Scientist: The target is an AhpC/TSA family protein from Paenibacillaceae: MISENGPDLGSFISAKEYINQSGSALNLRSIRGTKVLLFISMHCVRCMELVPELQQMHLPHARFILFSTGSDEDHKELDEFLQRKWPIVSLSPEQMEEDFLIRSHPFGLVIDENQQVCNKGTVYTSNELLELAGTRGAGNLLKVLRNYVRRK

The starting design is a 72-residue minibinder: QSEEEEEYFTLEELPEIIIRRLREFAEEQARNGGGGDADDLEEVKRRFENALEFLEFIMRRREERRRRRRER

The two are predicted to dock like this:
Amino acid sequence: MISENGPDLGSFISAKEYINQSGSALNLRSIRGTKVLLFISMHCVRCMELVPELQQMHLPHARFILFSTGSDEDHKELDEFLQRKWPIVSLSPEQMEEDFLIRSHPFGLVIDENQQVCNKGTVYTSNELLELAGTRGAGNLLKVLRNYVRRK
Amino acid sequence: QSEEEEEYFTLEELPEIIIRRLREFAEEQARNGGGGDADDLEEVKRRFENALEFLEFIMRRREERRRRRRER
């Protein structure tokens, strides 16, 4: 149904330990509650359009984690631009595909406390990301179908 | 199909590419007899202005670092 890649809804993400921009360990399995994962590249035009919106984004009921492919310099500048508001994890394109089955950007993934995929999709604005994060199961599927139809 | 994320460029190349794509979009709207929605043009403008804001921030930071290296 959805034209973007990513793991199937209802599947489980294998937890790995990641390192955020401060050098701290980040283990998805250890984070309670809903997690919203956003996958970007520092060399992707549509991602550059989205980043400024993250500066002002408010996501109070879930943990947000930004996965980005780019250089250490790119990510230091990103972190500074976002005023250190969000954890950033550097991944290569190969790691994004291997760990999350993601080949295109920007892309959102919502997982629960058991690492089960609750929602996924391409997101181009912070409002689209918040919509992805604010739904569960059947309600979210309906919104995804509406968005798919409206884009064409 | 991943048409929405099709271009990877160096950050130094992006401002020229973004300006070119905005001009191409405006020319396409003109050829279609102005049939494009004003909302579509404003959305495209906003998207490109967002990207330029972030790129300008990055370029300023890199210029500051280059200047400091030359002074050392």

Where do they meet?

Colleague: The binder's opening loop lies against target His43, Val45 and His105. Its second helix crosses a hydrophobic patch around target Met48 and Phe81, flanked by acidic residues. Every structure and binding outcome here is a computed prediction, not a measurement.

Scientist: Binder Thr10 grazes target His43, and binder Arg46 forms a salt bridge with target Glu53. Is T10V with R46E bad news for binding?

Colleague: Yes, predicted binding suffers, and no reliable pose emerges. Glutamate may repel target Glu53, though either change could be responsible.

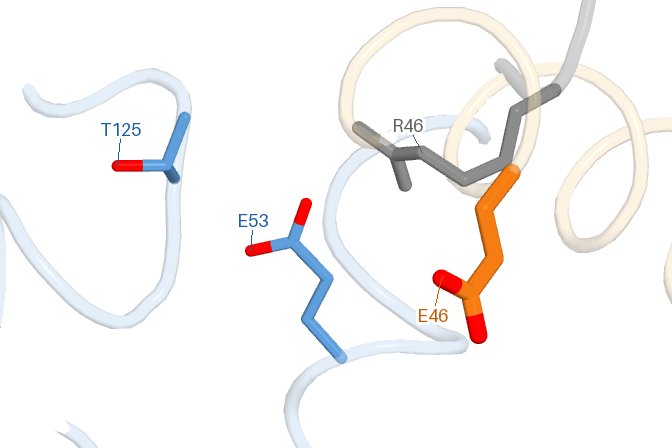
R46E near target Glu53 and Thr125, with the old side chain gray, the new one orange and target residues blue. Dashes in these pictures mark polar contacts in a single prediction; the description keeps to bonds found in a majority of the models.

Scientist: Binder Arg47 pairs with target Glu49 and rests against the like-charged target Arg46. How does R47H affect the favourability of binding?

Colleague: It falls sharply in the prediction, leaving the pose uncertain. Shorter, mostly neutral histidine probably cannot replace that salt bridge in this setting.

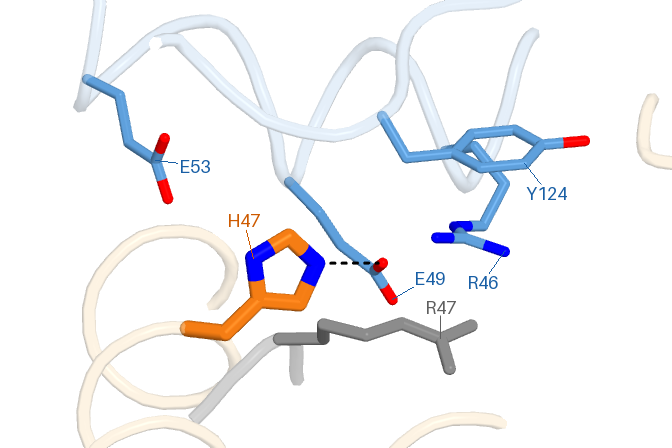
R47H near target Arg46, Glu49 and Glu53.

Scientist: Binder Glu5 brushes target His105, and binder Leu11 brushes target Met42, His43 and Asp74. Would E5I with L11E leave binding unaffected?

Colleague: No, binding is predicted to drop. There is no dependable pose to show why.

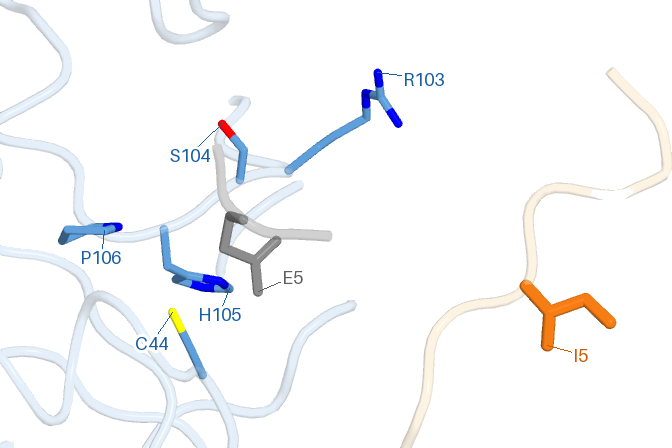
E5I laid onto the earlier pose, near target Cys44 and His105.

Scientist: Binder Arg21 skims target Val45. What happens with R21E plus R47A, which removes the arginine paired with target Glu49?

Colleague: Modelled binding decreases greatly, with no settled pose. Losing that pairing may again matter, but R21E could contribute.

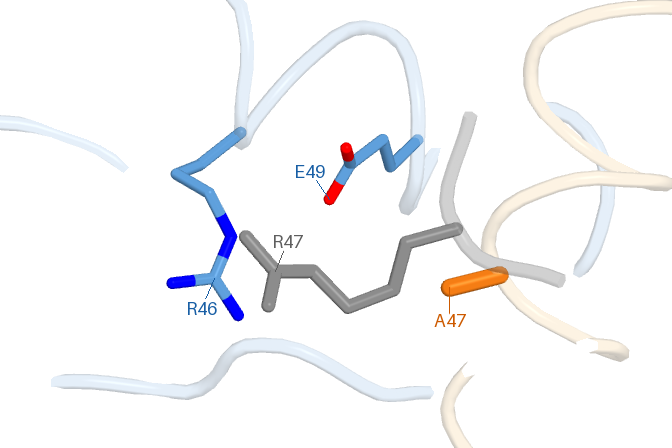
R47A near target Arg46 and Glu49.

Scientist: Does E5I alone, replacing the glutamate that brushes target His105, make the binder less effective?

Colleague: No, it is predicted to be about equally effective. Isoleucine makes no lasting contact, while binder Tyr8 and Leu14 pick up target Cys44 and Met48, respectively. That points to L11E as the likely cause of the earlier pair's loss.

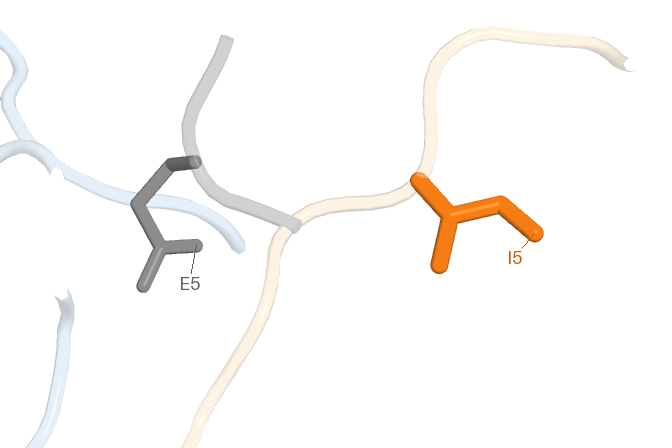
E5I with the old binder laid onto the new pose and no target residue close enough to draw.

Scientist: Binder Phe54 nestles among target Met42, Met48, Val51, Leu78 and Phe81. Does F54W, with E5A near target His105, strengthen binding?

Colleague: No, predicted binding weakens greatly, and the placement is unreliable. Since position 5 tolerates isoleucine, the likelier problem is tryptophan's bulk in this pocket.

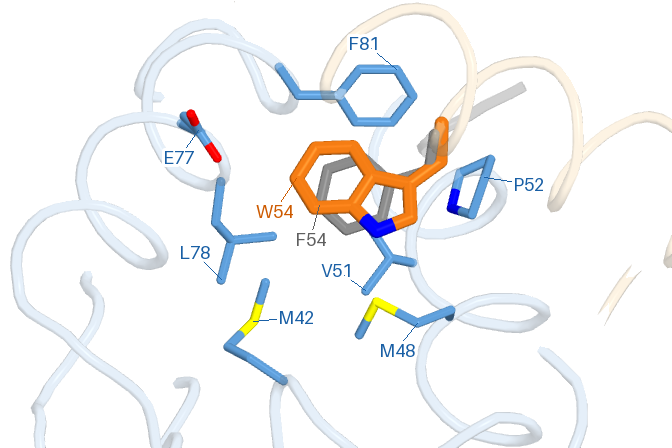
F54W among target Met42, Met48, Val51, Leu78 and Phe81.

Scientist: Binder Ile58 leans on target Glu77, and binder Arg47 still pairs with target Glu49. Is R47E with I58R bad news?

Colleague: No, the prediction is neutral. Binder Glu47 sits near the like-charged target Glu49, but binder Arg58 bridges to target Asp74 and Glu77, and the opening loop gains contacts. These effects may cancel. The starting sequence remains the working design.

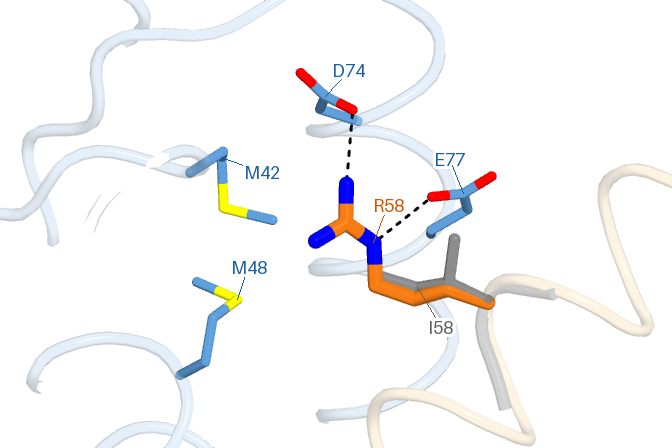
I58R near target Asp74 and Glu77.

Scientist: Binder Glu7 lightly touches target His43, Cys44 and Val45, and binder Phe48 just reaches target Glu49. How do E7R and F48Y affect binding?

Colleague: It becomes far more favourable in the prediction, making this the working design. Binder Tyr48 settles against target Glu49, while binder Arg7 stays peripheral. Binder Tyr8, Leu14 and Arg62 also gain packing. Tyrosine's hydroxyl may suit the polar surroundings, and arginine reduces the loop's negative charge, but neither change can be credited alone.

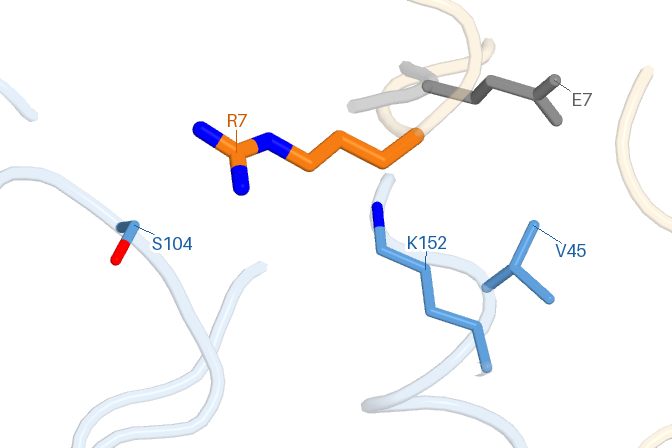
E7R near target Val45, Ser104 and Lys152.

Scientist: Binder Arg21 now rests on target Val45, and binder Phe57 on target Glu80 and Phe81. Would R21G with F57Q leave binding unaffected?

Colleague: No, computed binding drops steeply. Glycine holds no contact, and glutamine only grazes target Phe81. Lost packing is a plausible cause, and glycine may also loosen the first helix.

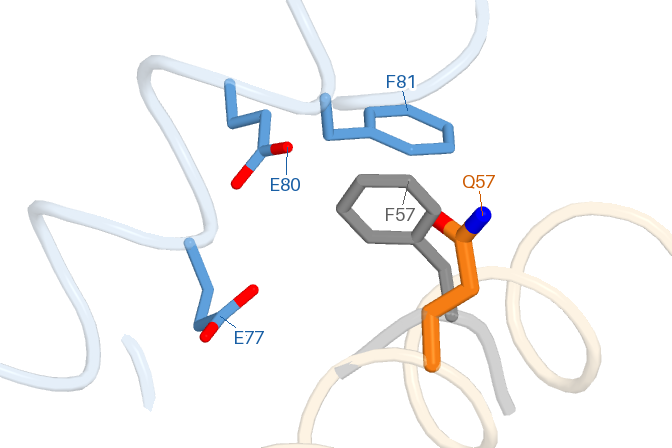
F57Q near target Glu77, Glu80 and Phe81.

Scientist: In the working design, binder Arg47 only brushes target Glu49, Glu53 and Thr125. What happens with R47H here?

Colleague: Predicted binding increases, and the change is kept. Histidine lies against target Glu49 and hydrogen-bonds to target Glu53, while contacts elsewhere rearrange. Arginine has no salt bridge left to lose here, which may explain why the same change hurts the starting design but helps this one.

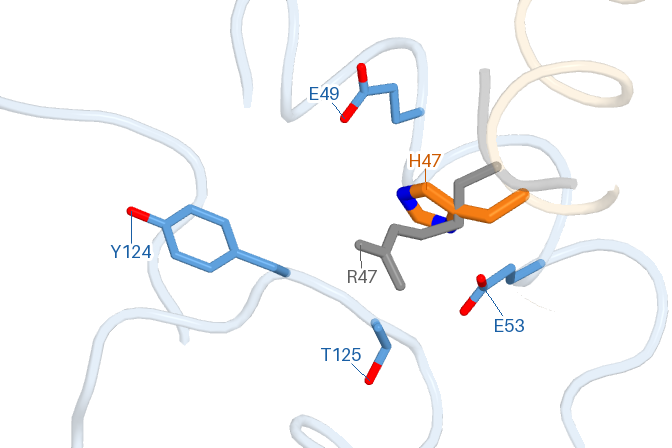
R47H near target Glu49, Glu53 and Thr125.

Scientist: Binder Phe57 covers target Glu77, Glu80 and Phe81. Does F57N make the binder less effective?

Colleague: Yes, according to the prediction. Asparagine keeps only a faint contact with target Glu77, suggesting that a small polar group cannot replace the ring's broad surface.

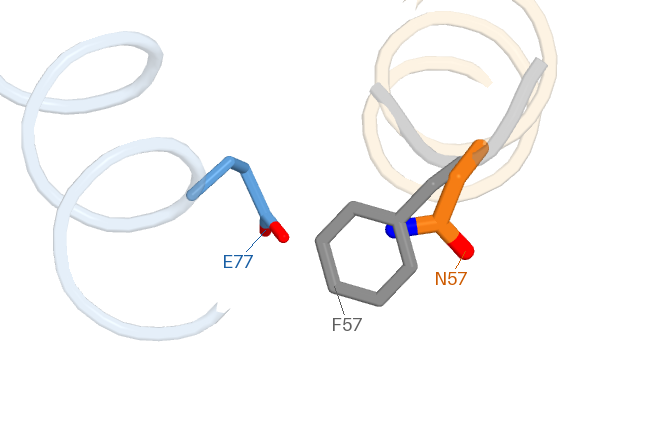
F57N near target Glu77, with the old binder laid onto the new pose.

Scientist: Binder Arg21 now pairs with target Glu49 beside target Arg46, and binder Phe54 fills the hydrophobic pocket. Does R21D with F54H strengthen binding?

Colleague: No, modelled binding is much weaker, with no trustworthy pose. Aspartate could repel target Glu49, and histidine may be too polar for the pocket.

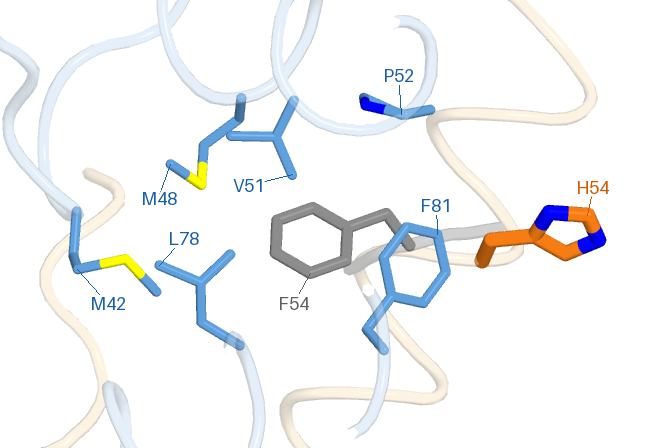
F54H laid onto the earlier pose, among target Met48, Val51, Leu78 and Phe81.

Scientist: Binder Asp40 has no stable contact, while binder Arg61 bridges to target Glu77 and Glu80. Is D40E with R61K bad news?

Colleague: No, good news: predicted binding rises, and both join the working design. Binder Glu40 reaches target Leu141 and Val144. Binder Lys61 keeps the bridge to target Glu80 but only packs against Glu77. Glutamate's extra carbon may supply useful reach, though its effect is not isolated.

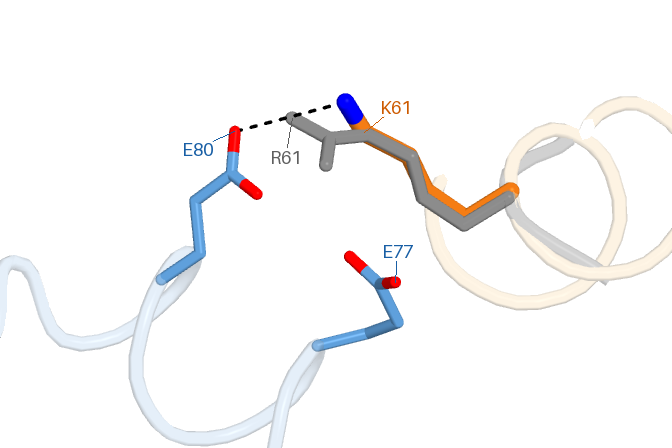
R61K near target Glu77 and Glu80, with the old binder laid onto the new pose.

Scientist: Binder Ile58 still leans on target Glu77. How does I58L affect the favourability of binding?

Colleague: It is essentially unchanged in the prediction, so isoleucine stays. Leucine makes the same contact, suggesting that branching matters little here.

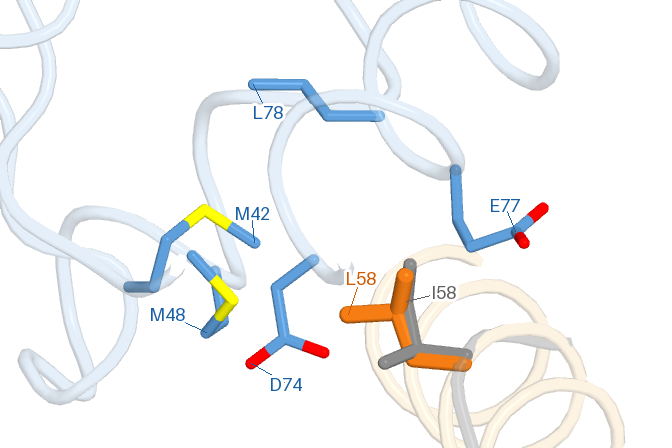
I58L near target Met48, Glu77 and Leu78.

Scientist: Binder Gln1 has no regular partner, and binder Asp39 skims target Leu141. Would Q1S with D39G leave binding unaffected?

Colleague: Yes, expected binding is about the same, and neither is kept. Neither new residue holds onto the target, so both positions seem peripheral.

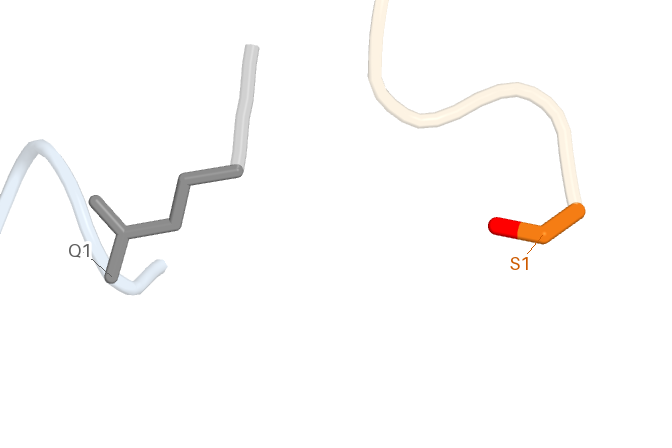
Q1S with the old binder laid onto the new pose and no target residue close enough to draw.

Scientist: Binder Tyr8 sits against target Ser41, His43 and Cys44 and hydrogen-bonds to target His105. What happens with Y8F plus Q1M at the free tip?

Colleague: Predicted binding decreases sharply, and no clear pose remains. Phenylalanine lacks tyrosine's hydroxyl, so losing the hydrogen bond is the likely cause, although Q1M comes with it.

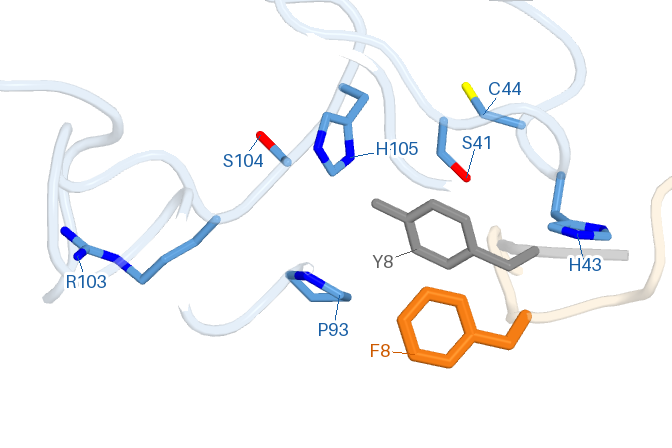
Y8F laid onto the earlier pose, near target Ser41, His43, Cys44 and His105.

Scientist: Binder Leu41 makes no persistent target contact. Does L41A make the binder less effective?

Colleague: No, it is modelled as about equally effective, probably because alanine also stays off the interface. The working design keeps leucine.

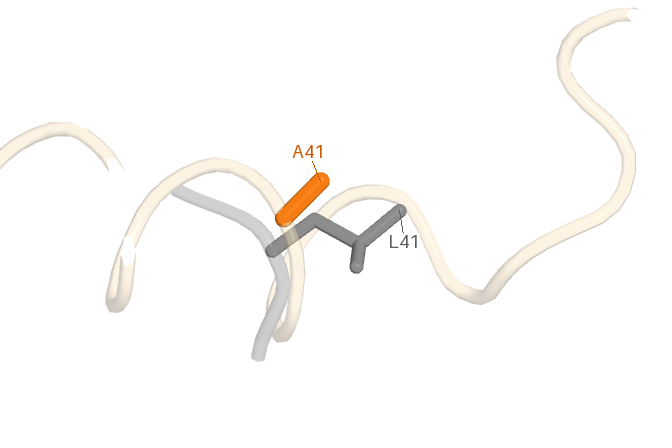
L41A, with no target residue close enough to draw.

Scientist: Binder Glu4 now lacks a steady partner, while binder Tyr8 retains its packing and its bond to target His105. Does E4M with Y8N strengthen binding?

Colleague: No, predicted binding weakens greatly. Methionine finds no partner, and asparagine retains only target His43. This again suggests that position 8 needs tyrosine's reach and hydroxyl.

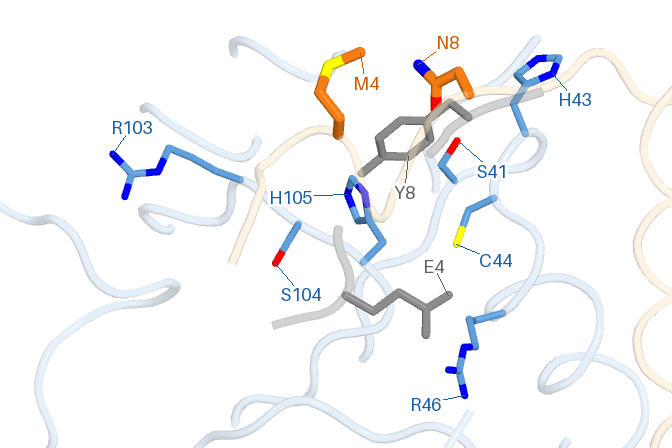
Y8N and E4M near target Ser41, His43, Arg46 and His105.

Scientist: Binder Asn50 touches target Pro52, and binder Ala51 touches target Glu49. Is N50W with A51L bad news?

Colleague: Yes, computed binding suffers badly. Tryptophan meets target Glu53 and Gln56, and leucine meets target Glu49 and Pro52, but the binder shifts, losing contacts with target Ser41, Leu141 and Leu145. The added bulk probably pushes the helix out of place.

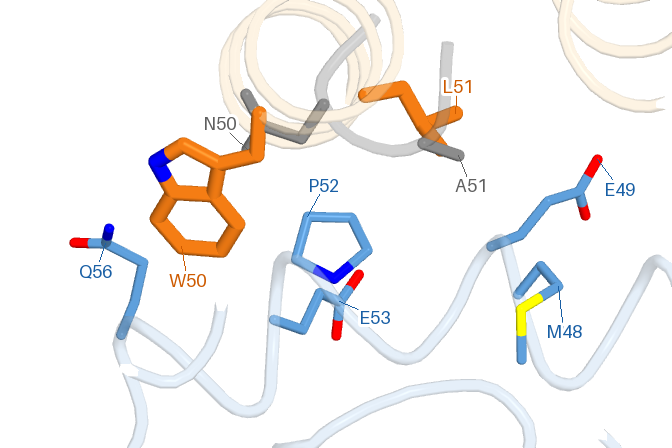
N50W and A51L near target Glu49, Pro52, Glu53 and Gln56.

Scientist: Which design is best overall?

Colleague: The one carrying E7R, D40E, R47H, F48Y and R61K, which has a confidently modelled interface and is predicted to bind far better than the start: QSEEEERYFTLEELPEIIIRRLREFAEEQARNGGGGDADELEEVKRHYENALEFLEFIMRKREERRRRRRER

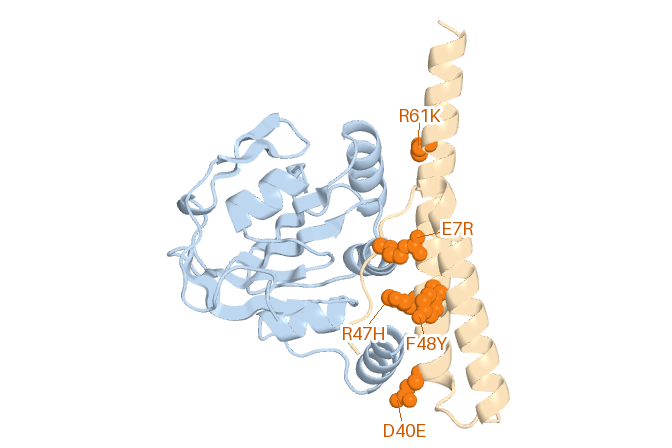
The final complex, with the target pale blue, the binder pale orange and side chains that differ from the start as orange spheres.

Scientist: What does this target want from a binder?

Colleague: The predictions favor three aromatic anchors on the binder: Tyr8 bonding to target His105, Phe54 in the pocket by target Met48 and Leu78, and Phe57 over target Phe81. Binder Phe9 adds backbone hydrogen bonds to target His43.

They also favor binder Tyr48 together with Arg7 and, once those are present, His47 facing target Glu49 and Glu53. Binder Glu40 and Lys61 help as a pair. Positive side chains at binder positions 61, 62, 65 and 69 complement the target's acidic stretch from Glu73 to Glu80.

The variants argue against stripping the hydroxyl from binder position 8, putting an acid at 11, enlarging 54, making 54 or 57 polar, or crowding 50 and 51 together. Every variant replacing binder Arg21 also fares poorly. Most of these cautions come from paired changes, so they remain inferences.